A minibinder against Streptococcus pneumoniae YbeY

This site on the endoribonuclease YbeY mixes acidic side chains with exposed aromatic and aliphatic ones. A binder has to cover the greasy patches without stripping water from carboxylates that it cannot pair. All structures and effects described here are computed, and none has been confirmed by experiment.

Target sequence: MYIEMVDETGQVSKEMLQQTQEILEFAAQKLGKEDKEMAVTFVTNERSHELNLEYRDTDRPTDVISLEYKPELEIAFDEEDLLENPELAEMMSEFDAYIGELFISIDKAHEQAEEYGHSFEREMGFLAVHGFLHINGYDHYTPEEEAEMFGLQEEILTAYGLTRQ

Starting binder, 85 residues: GRLTREVEGLSFDEVHARVEALLDEVAEAQREVRRRQGNEYQEQLARYRLFYRFLQRRFQRAQTIEQLKALYIALAVLREETEAL

Co-folded model of the target and the binder:
């Protein structure tokens, strides 16, 4: 899986970027999404608040925002422009593999790690996997959905730990 | 085609400047659609915003004039489609 990472905060270590890369690649392998692309942006609570209001109409910060790619972009290009510009056709093919985007608040991750008694690294890994499952159509609105989603999260996090060994 | 001719014969720096300007114009067009507050276009606008962010990231990494010309064409079409909402 290709993962484009952006750290808007300037405070995410290289080791944490590597961990996020590795756990999402493992999660993608688990779900058969190895040929897909996604983006991850690390943000502050202030930025999370802005994005949550903008994209989800919710006036508060949150720990992770998941923007899922909707089917069919419904944009048509002139055939001559496509033929004359192979990079355009390639870029559109890459976008077709794009499954979505995560915004992870490092401030919320620190707060939740302290609240739950977990390391910051564990909390960041959890939020990345949680957001990834949302992009791939998992939700927790019902008890059945919750059990399936959290069971899969635990499976991925546990298997990632065993793979690293 | 029409959009290819708009950037034909331009330098890397000239195309780069045009792509940068189009990014701003598309962002403004998308804000204008949001101001109109119609449910009719909310889902379509969400797809356009995802595509915009994808193009913006590709622009940050663009290294060739061919990549910049592709971005120009994609953003020009996205602007037109957004303004038509």
């Amino acid at each position: 899986m290709y993962i484009e990472m952006v750290d808007e905060t300037g405070q995410v270590s290289k080791e944490m970027l590597q961990q996020t890369q590795e756990i999402l690649e493992f999660a993608a392998q688990k779900l058969g999404k190895e040929d897909k692309e996604m983006a991850v942006t690390f943000v502050t609570n202030e930025r999370s608040h802005e994005l949550n209001l903008e994209y989800r109409d919710t006036d508060r910060p949150t720990d992770v925002i998941s923007l899922e790619y909707k089917p069919e972009l419904e944009i048509a290009f002139d055939e001559e422009d496509l033929l004359e510009n192979p990079e355009l056709a390639e870029m559109m093919s890459e976008f077709d593999a794009y499954i979505g985007e995560l915004f992870i608040s490092i401030d919320k991750a620190h707060e939740q790690a302290e609240e739950y008694g977990h390391s910051f690294e564990r909390e960041m890994g959890f939020l990345a996997v949680h957001g990834f499952l949302h992009i791939n159509g998992y939700d927790h609105y019902t008890p059945e959905e919750e059990a399936e989603m959290f069971g899969l999260q635990e499976e991925i996090l546990t298997a990632y730990g065993l793979t690293r060994q | 085609g029409r959009l290819t001719r708009e950037v034909e014969g331009l330098s890397f720096d000239e195309v780069h400047a045009r792509v940068e300007a189009l990014l701003d114009e598309v962002a403004e067009a998308q804000r204008e659609v949001r101001r109109r507050q119609g449910n009719e276009y909310q889902e379509q606008l969400a797809r356009y915003r995802l595509f915009y962010r994808f193009l913006q990231r590709r622009f940050q990494r663009a290294q060739t004039i061919e990549q910049l010309k592709a971005l120009y064409i994609a953003l020009a079409v996205l602007r037109e489609e957004t303004e038509a909402l």

The binder presents mainly its third and fourth helices, while its N-terminus meets target D81 and E84. Each step makes one mutation in the running best, and only mutations predicted to help are carried forward.

Step 1 is R49Y in helix 3, where the arginine lies against target E54 and Y55 and forms a salt bridge with E54. The mutation is predicted to improve binding greatly and enters the running best. The tyrosine rests on target L51, Y55 and L67 and hydrogen-bonds to target R47, while binder R34, N39 and Q42 gain hydrogen bonds nearby. A ring covering this largely nonpolar patch is probably worth more than the salt bridge.

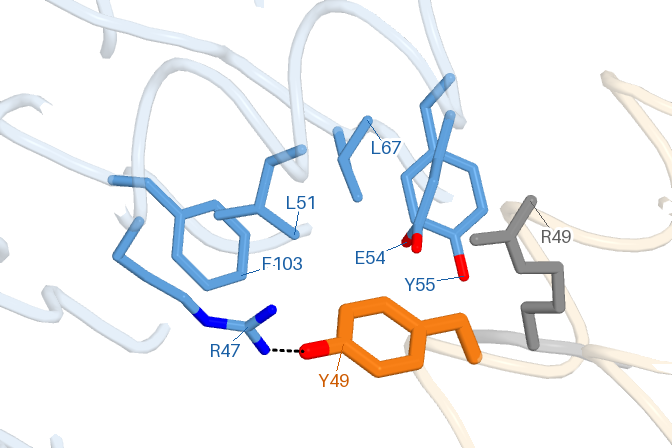
R49Y among target R47, L51, E54, Y55 and L67, with the old side chain gray, the new one orange and target residues blue. Throughout, dashed lines are the polar contacts of just the one model drawn; a bond that most other predictions lack is treated as absent in the text.

Step 2, E81V, replaces a helix 4 glutamate that only grazes target I75. Predicted binding is about the same. The valine just brushes target E74 and I75, presumably burying too little surface to matter.

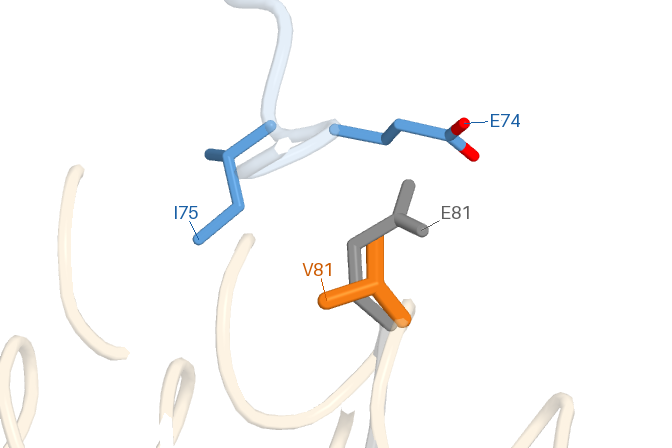
E81V beside target E74 and I75.

In step 3, Y49G removes the ring that contacts target R47, L51, Y55 and L67. This is predicted to be very harmful. Glycine makes no lasting contact, and binder R34 loses its hold on target E54 and Y55. Binder R53 now reaches Y55, but apparently cannot make up for the uncovered patch.

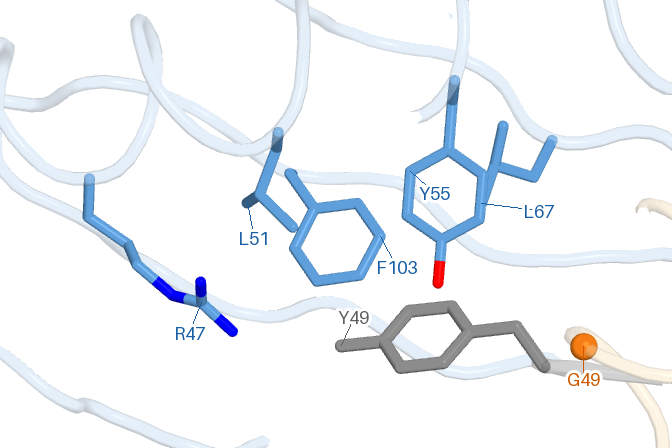
Y49G with target R47, L51, Y55 and L67.

Step 4 makes F54Y in helix 3, where the phenylalanine sits against target M91, E94 and F95. The change is predicted to be harmless, with no real gain. Tyrosine stays on M91 and F95 and hydrogen-bonds to E94 and the M91 backbone, while binder R58 loses its salt bridges to target E4 and E37. The gains and losses may cancel.

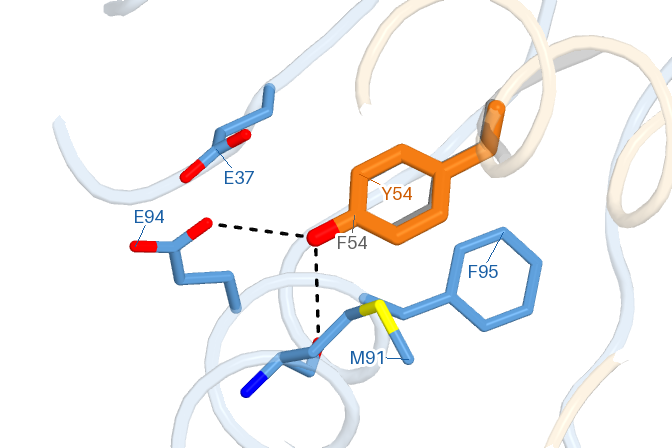
F54Y near target E37, M91, E94 and F95.

Step 5, F51L, alters a helix 3 residue nestled against target I75, M92 and F95. Little change in binding is predicted. Leucine keeps the same partners, and binder E43 gains a salt bridge to target K70. This patch seems to accept an aliphatic side chain as readily as a ring.

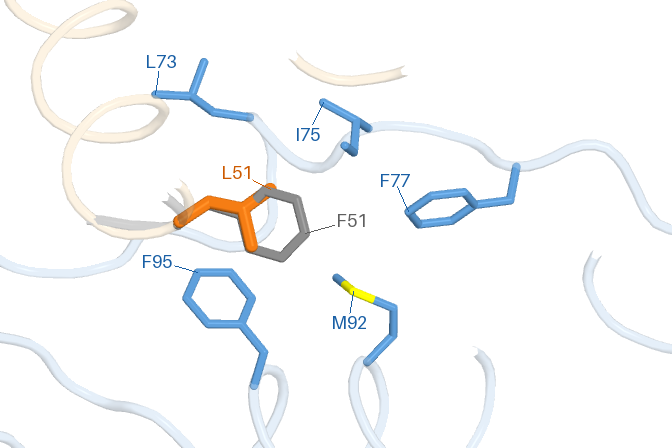
F51L facing target I75, M92 and F95.

Step 6 is Y49S, replacing the tyrosine that bonds to target R47 and covers target L51, Y55 and L67. It is predicted to impair binding. Serine touches only Y55, and binder R34 and Q42 lose contacts with that residue. A hydroxyl on a short side chain appears to be no substitute for the reach and surface of tyrosine.

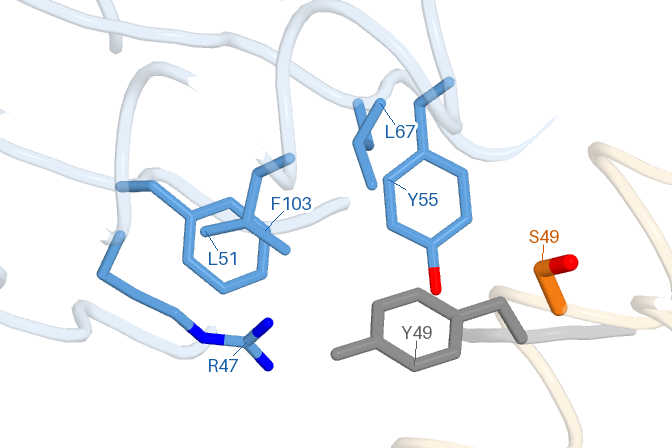
Y49S with target R47, L51, Y55 and L67.

Step 7 introduces R47F in the binder's helix 3, where the arginine leans on target Y69. The mutation is predicted to be helpful and joins R49Y in the running best. Phenylalanine keeps Y69 and extends to target K70, L73, E74 and F95, while polar contacts around binder R34 and Q42 rearrange. The ring probably fits the nonpolar parts of this target loop better than a charged group does, especially beside a lysine.

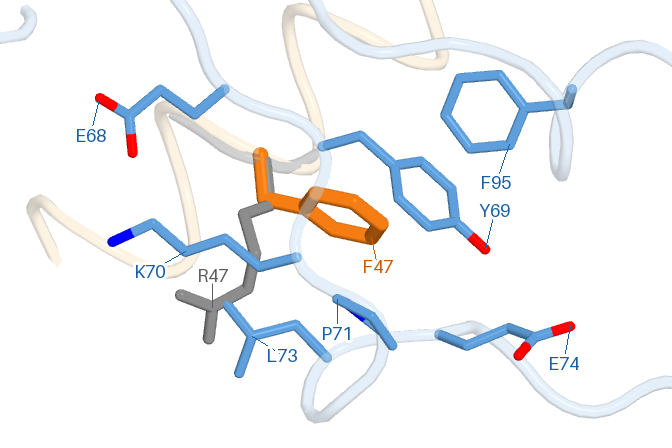
R47F among target Y69, K70, L73, E74 and F95.

In step 8, F47Y adds a hydroxyl to the ring lying against target Y69, K70, L73, E74 and F95. The predicted effect is neutral, so phenylalanine stays. Tyrosine has the same neighbours and gains no hydrogen bond, which suggests that the ring does the work.

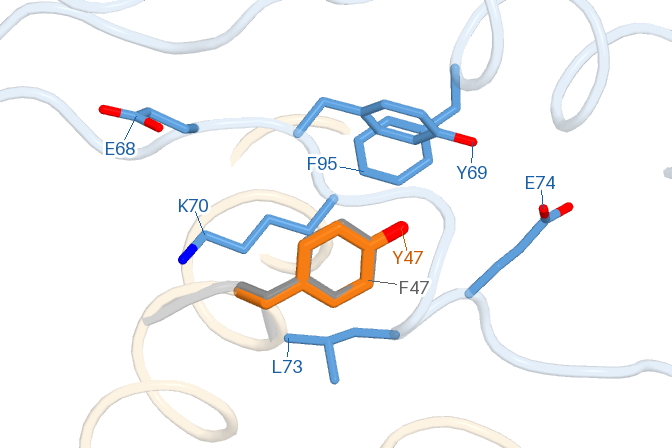
F47Y among target Y69, K70, L73, E74 and F95.

Step 9, Q44E, puts a charge on a helix 3 residue that touches target L73. Binding is predicted to be essentially unchanged. The glutamate hardly reaches L73, so the original contact probably contributes little.

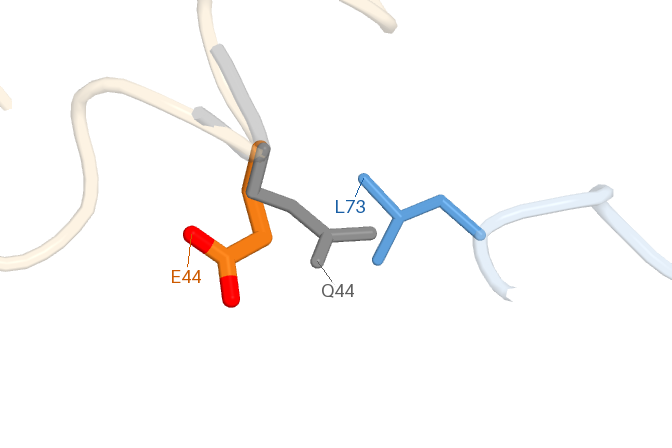
Q44E next to target L73.

Step 10 is Q42K, at a helix 3 glutamine resting on target Y55 and R56. It is predicted neither to improve nor to impair binding. Lysine only skims both, and binder R34 moves its hydrogen bond from the target E54 backbone to Y55. This edge seems to allow several comparable arrangements.

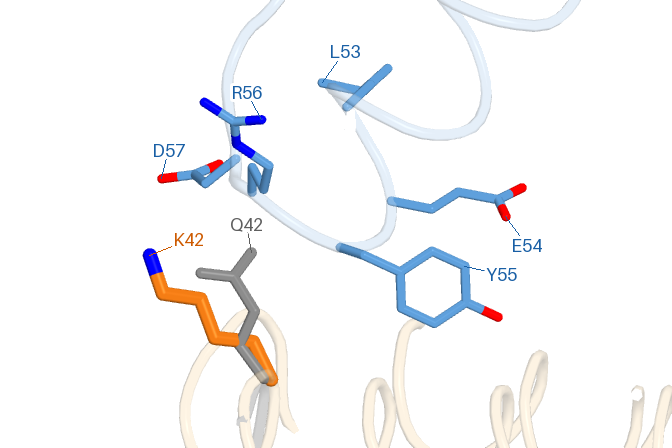
Q42K alongside target E54, Y55, R56 and D57.

Step 11, G1A, changes the N-terminal residue, whose backbone hydrogen-bonds to target D81 and E84. The added methyl is predicted to make no appreciable difference. Alanine keeps those bonds and touches target E80, and binder Q67 meets target E87. The tolerance likely reflects bonding that needs no side chain.

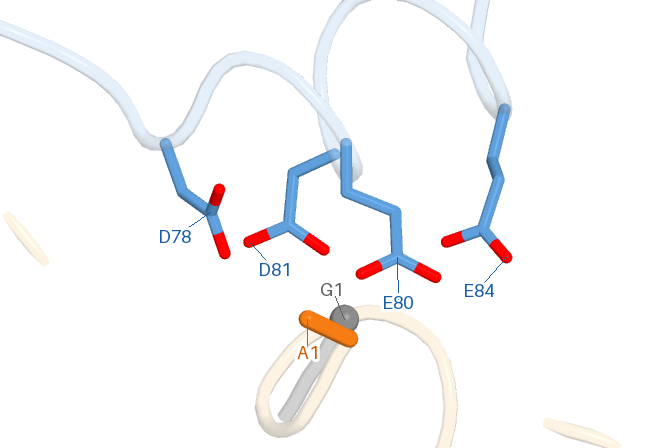
G1A near target E80, D81 and E84.

In step 12, Y48K replaces a helix 3 ring that lies on target I75. This is predicted to be harmless but no help. Lysine finds no stable partner, while binder E81 settles against I75 and may partly stand in for the ring.

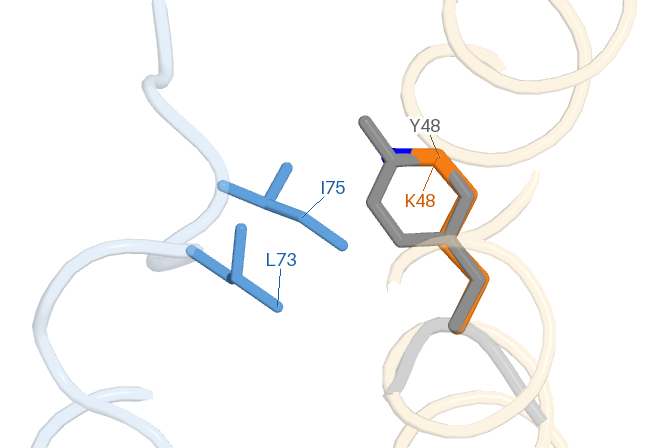
Y48K beside target L73 and I75.

Step 13 makes R53Y in helix 3. The arginine pairs with target E8 and E101, hydrogen-bonds to target T41 and lies on target F103, close to the positive charge of target R47. Predicted binding stays about level. Tyrosine gives up the polar links and sits against target L67 and F103. Nonpolar contact and relief from repulsion may offset the lost bonds.

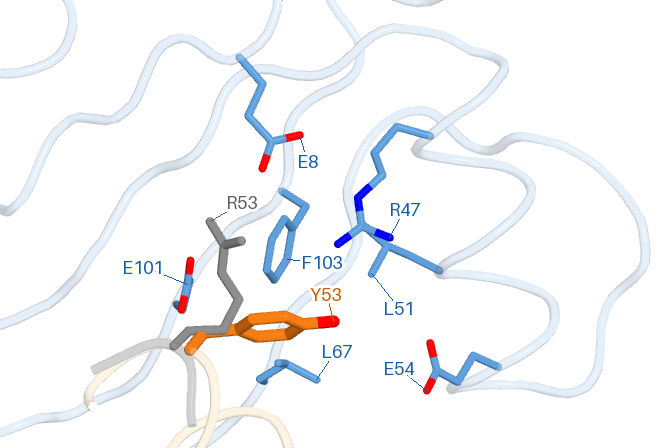
R53Y among target E8, R47, L67, E101 and F103.

Step 14 is E81H, at the helix 4 glutamate on the fringe of target I75. The mutation is predicted to be neutral. Histidine makes fuller contact with I75, but taken with the valine result, this suggests a position too peripheral to count for much.

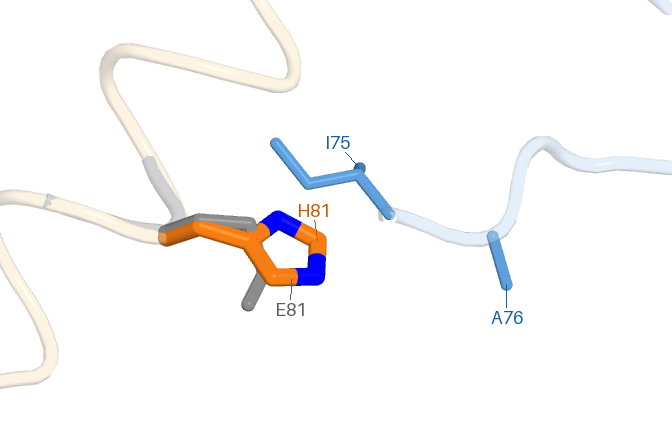
E81H beside target I75 and A76.

Step 15, R2Y, swaps a helix 1 arginine in marginal contact with target D81. No real change in binding is predicted. The tyrosine is just as loosely engaged, so both side chains probably face mostly solvent.

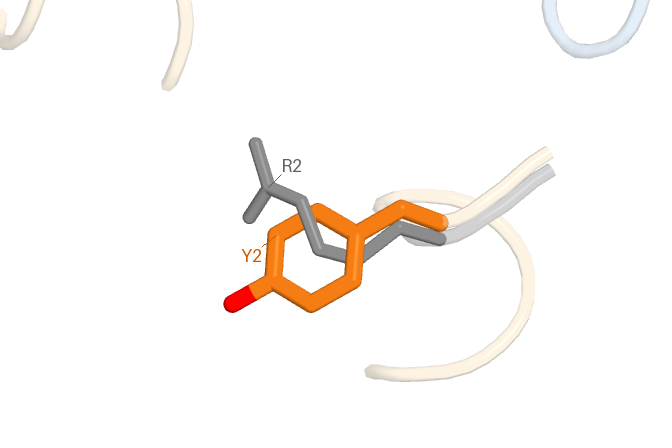
R2Y, with no target residue near enough to be drawn.

Step 16 makes R58L in helix 3, where the arginine forms salt bridges with target E4, E37 and E94 and touches target M91. The swap is predicted to be harmless, without improving binding. Leucine retains only M91, and binder R57 also loses its bridge to E4. These charge pairs may barely repay the cost of shedding water, though the contacts alone do not explain the tolerance.

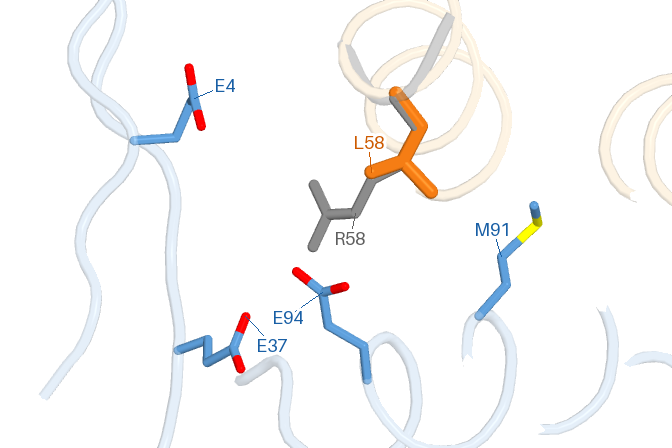
R58L with target E4, E37, M91 and E94.

Step 17, L3K, replaces a helix 1 leucine that scarcely meets target D81. Binding is predicted to remain much the same. Lysine forms no salt bridge with D81, presumably because it is poorly placed to do so.

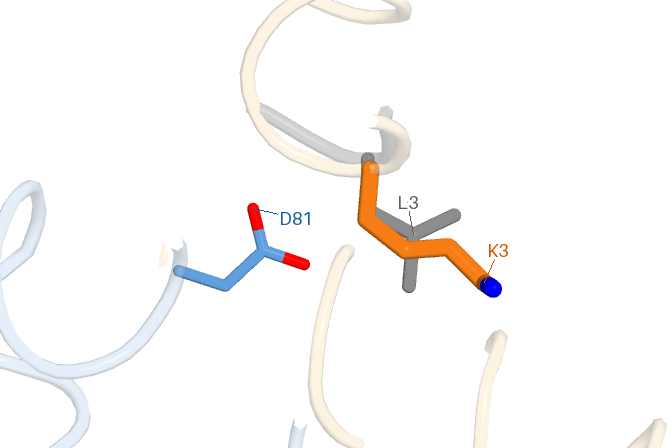
L3K near target D81.

The best design overall is R49Y+R47F, which is predicted to bind far better than the start.

Its sequence: GRLTREVEGLSFDEVHARVEALLDEVAEAQREVRRRQGNEYQEQLAFYYLFYRFLQRRFQRAQTIEQLKALYIALAVLREETEAL

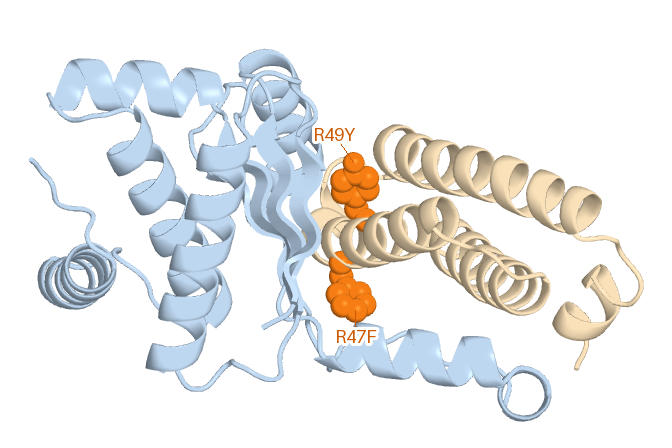
The whole final complex, with the target pale blue, the binder pale orange and binder F47 and Y49 as orange spheres.

The predictions favor aromatic side chains at two positions on binder helix 3. Position 49 does best with tyrosine, which covers target L51, Y55 and L67 and reaches target R47 with a hydrogen bond. Position 47 suits phenylalanine or tyrosine, laid against target F95 and the loop from Y69 to E74. The choices to avoid are arginine at either position and glycine or serine at 49.

Around these, the modelled interface rests on binder L50, F51, F54 and L55 and the nonpolar face of helix 4, which together cover target I75, F77, L88, M91, M92 and F95. Leucine serves at 51 and tyrosine at 54, while the rest of this group is untested. Binder R53 and R58 pair with target carboxylates, yet tyrosine at 53 or leucine at 58 does about as well. The mutations tried at binder positions 1, 2, 3, 42, 44, 48 and 81 make little predicted difference. Despite the site's acidity, the predictions favor fitting rings onto its nonpolar patches over adding positive charge at its rim.